# Substitutions in a minibinder against an Acidiphilium SLT domain protein

The target is a transglycosylase SLT domain-containing protein from Acidiphilium.

Target sequence: MALAGCLLASPASSASTAIASQPLPPPGSSATVSSTGRHIAACIEAAASTWHISPVVIVILLHVEGGSLGAVHPNANGTVDIGPMQINQIWLPTLARHWHATVPQTYAELENSFCANVIAGTWILHKAIKAAHGHLWRGVAYYHSHTRVFEGEYLRAVLAEARHLRAEMRAHESGAS

Starting binder sequence: PTLADLDALAAAFRAVPNPTSTQMLEFTAEGDILALAVFFGTDDEDVQEGAVERVDAFVAEVLEERRR

In silico complex, binder last:
Amino acid sequence: MALAGCLLASPASSASTAIASQPLPPPGSSATVSSTGRHIAACIEAAASTWHISPVVIVILLHVEGGSLGAVHPNANGTVDIGPMQINQIWLPTLARHWHATVPQTYAELENSFCANVIAGTWILHKAIKAAHGHLWRGVAYYHSHTRVFEGEYLRAVLAEARHLRAEMRAHESGAS
Amino acid sequence: PTLADLDALAAAFRAVPNPTSTQMLEFTAEGDILALAVFFGTDDEDVQEGAVERVDAFVAEVLEERRR
């Protein structure tokens, strides 16, 4: 698909160049990080680098949104949220124009490609942060809200996940599983 | 931002006579925004936990006032 190739080529080209350079030591954790996990991490890092957003923020949002490949969740307003970052279908025409694809092709990419979904979702977050005049967490709130009125406490869920992720990282550093 | 900024936000809320429902929702959002900024602005775990404790207490105070 020309859409996926266009966006993935840019981050994939950077990742392919790094891989072709052959890191000095083989990753000591290659046996502990699956090829799927390396792919997921590479997609997140590419999106983070492209728009200068911390990969930790992207990871937190992936958890809070609760999406996955193939996930399509309906909203009360009749739209759906698509894939790992739960991108609302209102973005489909804009993304399709950006990617030089049809709306159905764009939908399939957001549903079935982790990299396409995360790259698009992080771009949407970048636009929300810009609309918030560079204020990161206000932009994160805008990412979730379809209006400026906050429904529920999305940012509280973000903070809870940040706290939870910190605790998990501490447990791993202590040598637990 | 620092823990003192969260304390100042709570004081600012208490200084608003008869806050509207919209004002109370905006204060709640600002509390969460500020707590996140404090949380990620330091590696000090005591400060991080202090931000969580302060924002939890503040949001509870705002929501209780909303019920009055």
């Amino acid at each position: 698909m020309a859409l996926a190739g266009c966006l993935l080529a840019s981050p994939a080209s950077s990742a392919s160049t790094a891989i072709a350079s052959q890191p000095l030591p083989p990753p000591g954790s290659s046996a502990t990080v699956s090829s799927t996990g390396r792919h997921i991490a590479a997609c997140i890092e590419a999106a983070a680098s492209t728009w200068h957003i911390s990969p930790v923020v992207i990871v937190i949002l992936l958890h809070v949104e609760g999406g996955s490949l193939g996930a399509v969740h309906p909203n009360a307003n009749g739209t759906v949220d698509i894939g790992p970052m739960q991108i609302n279908q209102i973005w489909l025409p804009t993304l399709a124009r950006h990617w030089h694809a049809t709306v159905p092709q764009t939908y399939a990419e957001l549903e079935n490609s982790f990299c396409a979904n995360v790259i698009a979702g992080t771009w949407i977050l970048h636009k929300a942060i810009k609309a918030a005049h560079g204020h990161l967490w206000r932009g994160v709130a805008y990412y979730h809200s379809h209006t400026r009125v906050f429904e529920g406490e999305y940012l509280r869920a973000v903070l809870a996940e940040a706290r939870h992720l910190r605790a998990e990282m501490r447990a791993h550093e202590s040598g637990a599983s | 931002p620092t823990l003192a900024d969260l304390d100042a936000l709570a004081a600012a809320f208490r200084a608003v006579p008869n806050p509207t429902s919209t004002q109370m929702l905006e204060f709640t959002a600002e509390g969460d925004i500020l707590a996140l900024a404090v949380f990620f602005g330091t590696d000090d775990e005591d400060v991080q936990e202090g931000a969580v404790e302060r924002v939890d207490a503040f949001v509870a105070e705002v929501l209780e006032e909303r019920r009055r």

All structures and effects on binding described here are computed predictions, not measurements.

## The second helix and the loop beyond it

The first variant puts alanine in place of the binder's Leu25, a second-helix residue with no consistent contact with the target. With this substitution, the target is predicted to be held far more tightly, and the variant becomes the baseline. Ala25 rests against target Arg148, and binder Val59 now meets target Arg156. A less bulky side chain probably lets the helix settle closer.

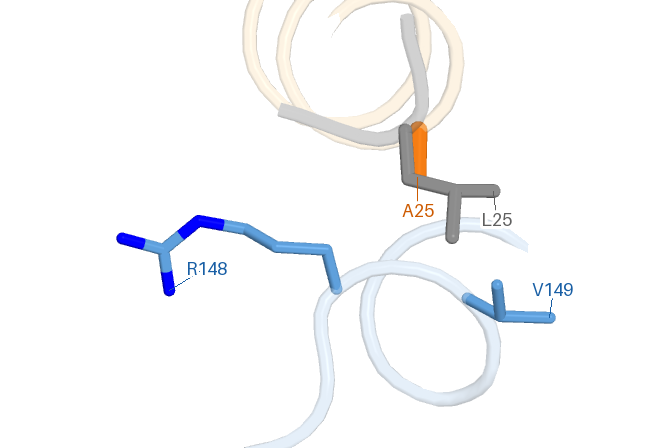
Alanine in place of binder Leu25, with the old side chain gray, the new one orange, and target Arg148 and Val149 blue. Dashes in these pictures mark polar contacts in a single prediction; the description keeps to bonds found in a majority of the models.

Next comes glutamate in place of Asp43, a binder loop residue whose backbone hydrogen-bonds to target Arg166. Once this change is made, the binder is expected to bind about as before, so the baseline stands. Glu43 has no lasting contact, which suggests that the hydrogen bond contributes little.

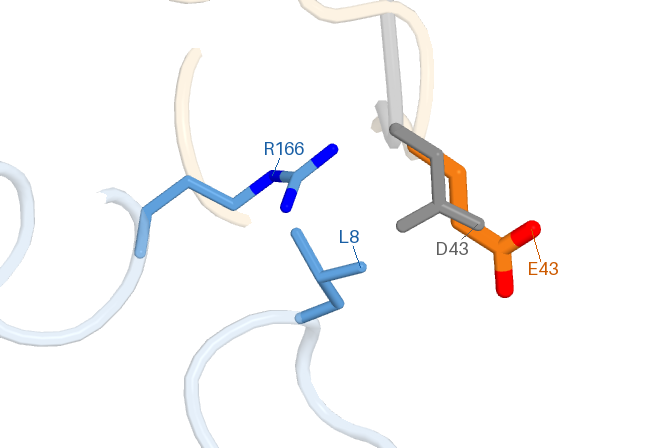
Glutamate in place of binder Asp43, shown with target Leu8 and Arg166.

Lysine in place of Ile33 alters a second-helix residue that lies against target Trp137, Arg138 and Leu155. Here predicted binding suffers greatly, and isoleucine stays. Lys33 reaches the same residues and forms a salt bridge with target Glu151, but its positive charge sits near target Arg138 and Arg148, and binder Glu30 loses its bridge to Arg138. Repulsion likely outweighs the new pairing.

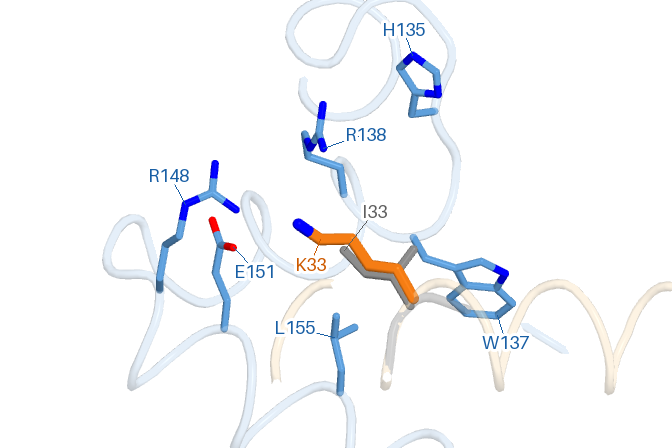
Lysine in place of binder Ile33, among target Trp137, Arg138, Arg148, Glu151 and Leu155.

Another variant combines glutamine in place of Phe39 with tryptophan in place of Asp43. Binder Phe39 covers target Leu159, Ala162, Arg163 and Arg166, while Asp43 makes the loop's backbone hydrogen bond. Should both be adopted, the target is predicted to be held far more weakly, so neither is kept. The binder takes a different pose, in which Gln39 only grazes target Val33 and Ala41 and Trp43 finds no regular partner. Loss of aromatic packing is a plausible cause, though the tryptophan may share the blame.

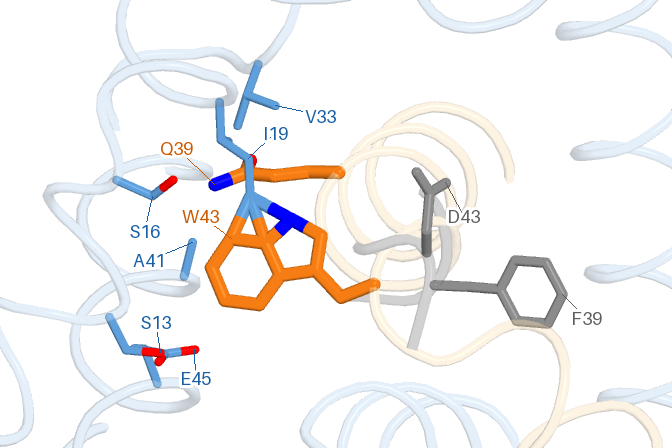
Tryptophan in place of binder Asp43 and glutamine in place of Phe39, with the old binder laid onto the new pose near target residues including Val33 and Ala41.

## The third helix

Tyrosine in place of the binder's Gln48 replaces a residue that hydrogen-bonds to target Arg166. With tyrosine there, the modelled binder binds far more loosely, and the baseline is unchanged. The variant cannot be placed reliably on the target, so no contacts explain the result; the ring may simply be too large for this site.

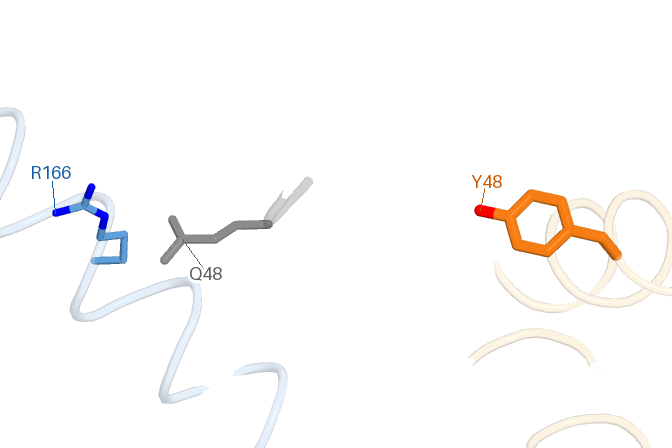
Tyrosine in place of binder Gln48, laid onto the baseline pose beside target Arg166.

Glutamate in place of the binder's Asp56 lengthens a side chain that forms a salt bridge with target Arg156. Predicted binding is essentially unaffected, and aspartate remains. Glu56 does not maintain the bridge, which therefore appears dispensable, as exposed charge pairs often are.

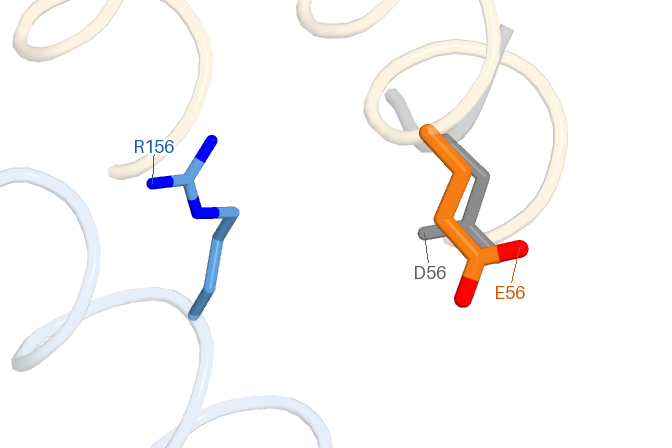
Glutamate in place of binder Asp56, shown with target Arg156.

## Around target Trp137 and Arg138

Glutamate in place of the binder's Ile33 brings a negative charge to the position that touches target Trp137, Arg138 and Leu155. Should it be adopted, a far weaker hold is expected, and it is set aside. No dependable binding arrangement emerges. Since both charges fare badly here, the likely requirement is nonpolar packing, despite the neighboring arginine.

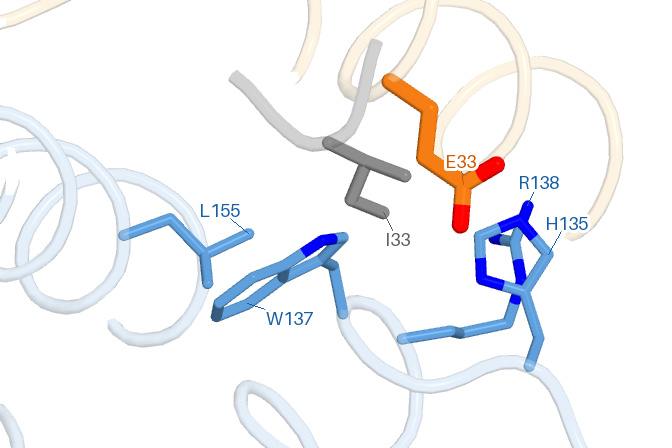
Glutamate in place of binder Ile33, laid onto the baseline pose with target His135, Trp137, Arg138 and Leu155.

The next variant has threonine in place of Glu30, the binder's salt-bridge partner for target Arg138. After this exchange the binder is predicted to bind much as before, and the baseline keeps glutamate. Thr30 makes no persistent contact, while binder Ala29 and Ile33 gain packing against target Phe150. Either the bridge matters little or the new packing offsets its loss.

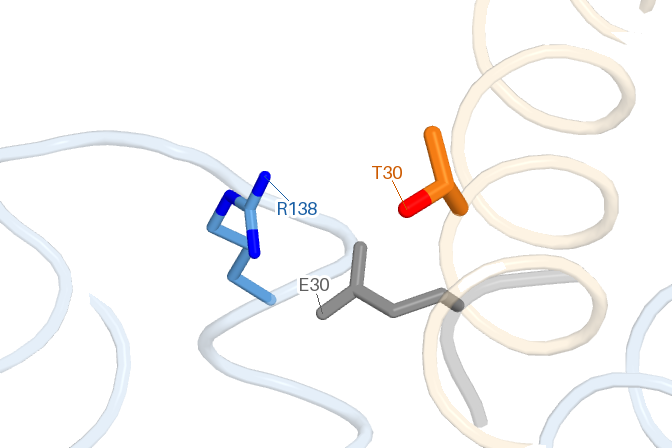
Threonine in place of binder Glu30, shown with target Arg138.

Tyrosine in place of the binder's Ile33 offers an aromatic ring where isoleucine meets target Trp137, Arg138 and Leu155. In this case computed binding suffers severely, and isoleucine is retained. The prediction yields no trustworthy pose. Together with the lysine and glutamate variants, this suggests that the site needs a side chain that is compact as well as nonpolar.

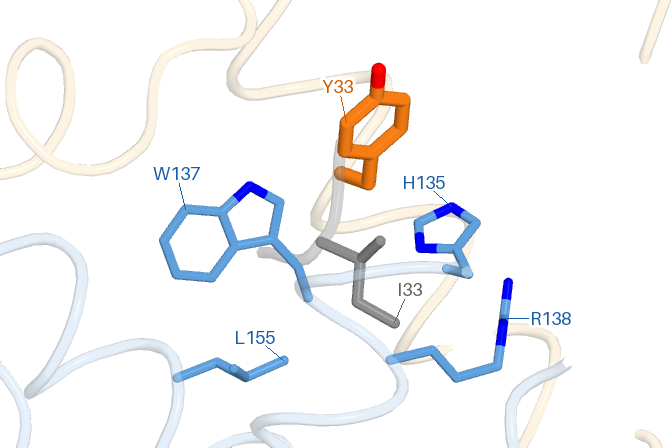
Tyrosine in place of binder Ile33, laid onto the baseline pose with target His135, Trp137, Arg138 and Leu155.

## The two ends of the contact helix

Aspartate in place of Ala25 is paired with leucine in place of Phe58. Binder Ala25 touches target Arg148, whereas Phe58, in the binder's third helix, has no stable target contact. With both adopted, the target is predicted to be held more tightly, and this variant becomes the baseline. Asp25 lies against target Val149, and Leu58 stays out of contact. A small acidic residue may suit the surroundings of Arg148, but neither substitution is tested alone, so the credit cannot be assigned.

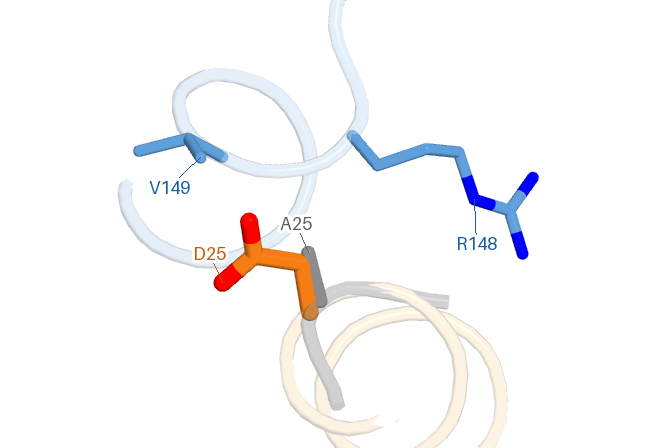
Aspartate in place of binder Ala25, beside target Arg148 and Val149.

The following variant carries methionine in place of Phe40 and serine in place of Asp56. Binder Phe40 sits against target Ile60, Trp137 and Ala162, and Asp56 pairs with target Arg156. Once both are introduced, the binder is expected to bind more loosely, so they are not carried forward. Met40 reaches only Trp137 and Ser56 loses the bridge, although binder Asp43 gains one with target Arg166. Because the bridge from position 56 seemed dispensable earlier, reduced packing at position 40 is the likelier cause.

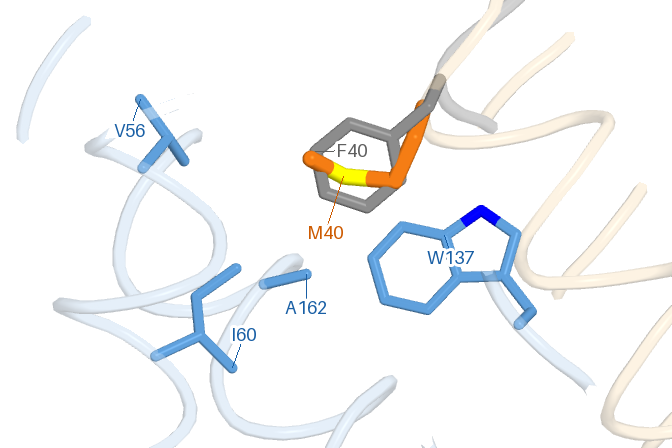
Methionine in place of binder Phe40, with target Val56, Ile60, Trp137 and Ala162.

## Along the target helix bearing Leu155 and Leu159

Tyrosine in place of the binder's Asp32 changes a second-helix residue that touches target Leu155 and forms a salt bridge with target Arg156. Here predicted binding improves, and Tyr32 joins the baseline. The ring spreads across target Gly152, Leu155, Arg156 and Leu159, while binder Asp56 and Val59 lose their contacts with Arg156. Glycine has no side chain and probably leaves room for the ring, whose broader packing appears to outweigh the lost charge pairs.

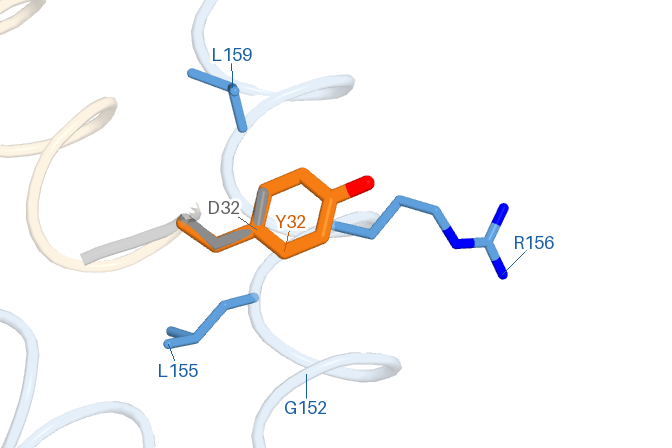
Tyrosine in place of binder Asp32, with target Gly152, Leu155, Arg156 and Leu159.

Alanine in place of Tyr32 is then combined with alanine in place of Glu49. Binder Tyr32 covers the patch just described, and Glu49, in the third helix, forms a salt bridge with target Arg163. Should this pair be adopted, the computed hold on the target is far weaker, so the baseline stands. Ala32 touches only target Leu155 and Ala49 loses contact, though binder Val59 regains target Arg156. Lost ring packing and the lost bridge may both contribute.

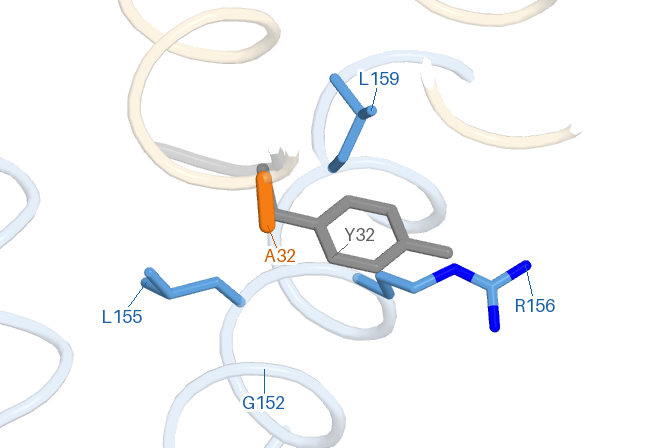
Alanine in place of binder Tyr32, with target Gly152, Leu155, Arg156 and Leu159.

Arginine in place of the binder's Leu36 alters a second-helix residue nestled among target Trp137, Leu155, Val158 and Leu159. With arginine installed, the binder is predicted to bind far more loosely, and leucine stays. The modelled complex is too uncertain to supply contacts, but a long, charged side chain is probably hard to bury among such nonpolar neighbors.

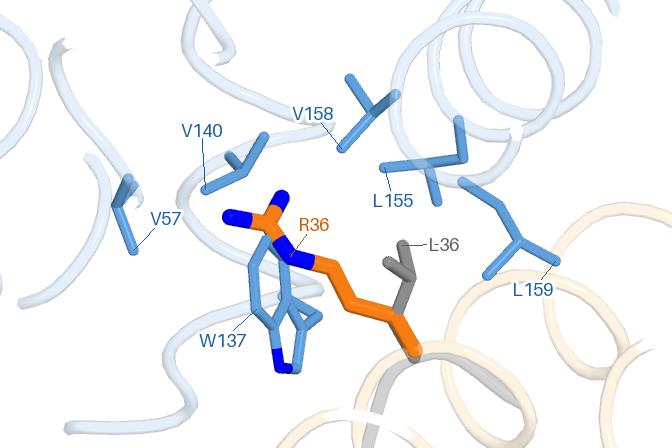
Arginine in place of binder Leu36, laid onto the baseline pose among target residues including Trp137, Leu155, Val158 and Leu159.

Tyrosine in place of Phe40 comes together with tryptophan in place of Val55. In this baseline, binder Phe40 contacts target Val56, Ile60, Trp137 and Ala162, while binder Val55, in the third helix, just brushes target Leu159. For this pair, predicted binding suffers, and neither substitution is kept. Tyr40 retains the same neighbors and Trp55 has no firm contact; binder Glu26 gains a bridge to target Arg148, and binder Tyr32 loses touch with target Gly152. These contacts do not clearly explain the decline, which could reflect a hydroxyl in a nonpolar site or the tryptophan's bulk.

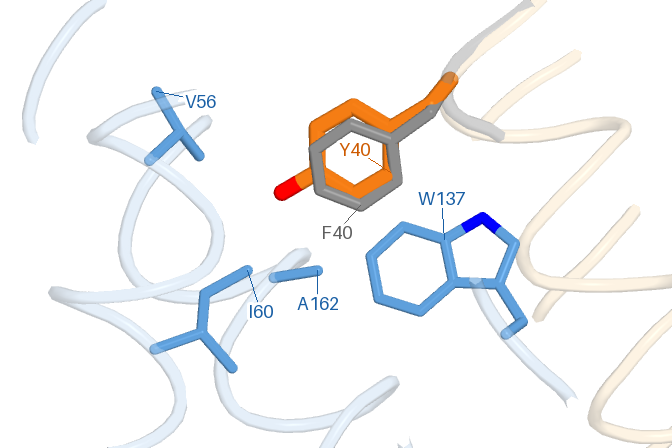
Tyrosine in place of binder Phe40, with target Val56, Ile60, Trp137 and Ala162.

## The interface as a whole

The best design has aspartate in place of Leu25, tyrosine in place of Asp32 and leucine in place of Phe58. It is predicted to bind far more tightly than the starting binder, and its interface is modelled with confidence.

Final binder sequence: PTLADLDALAAAFRAVPNPTSTQMDEFTAEGYILALAVFFGTDDEDVQEGAVERVDALVAEVLEERRR

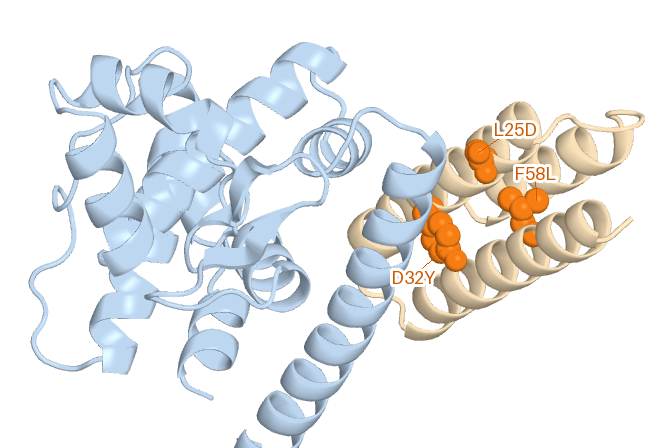
The final complex, with the target pale blue, the binder pale orange, and side chains that differ from the start as orange spheres.

The predictions favor a nonpolar stripe along the binder's second helix. It has an aromatic ring at position 32 over target Gly152, compact aliphatic side chains at 33 and 36 against target Trp137 and Leu155, and phenylalanines at 39 and 40 around target Ala162. The evidence for the phenylalanines comes only from paired substitutions. At binder position 25, a small residue such as alanine or aspartate is preferred to leucine.

Around this stripe, binder glutamates face target arginines: Glu30 pairs with Arg138 and Arg148, Glu49 with Arg163, and Glu45 with Arg170. The bridges from binder positions 30 and 56 can each be lost at little predicted cost, so packing appears to take priority. The predictions disfavor either charge or a tyrosine at binder position 33, arginine at 36, and tyrosine in place of Gln48.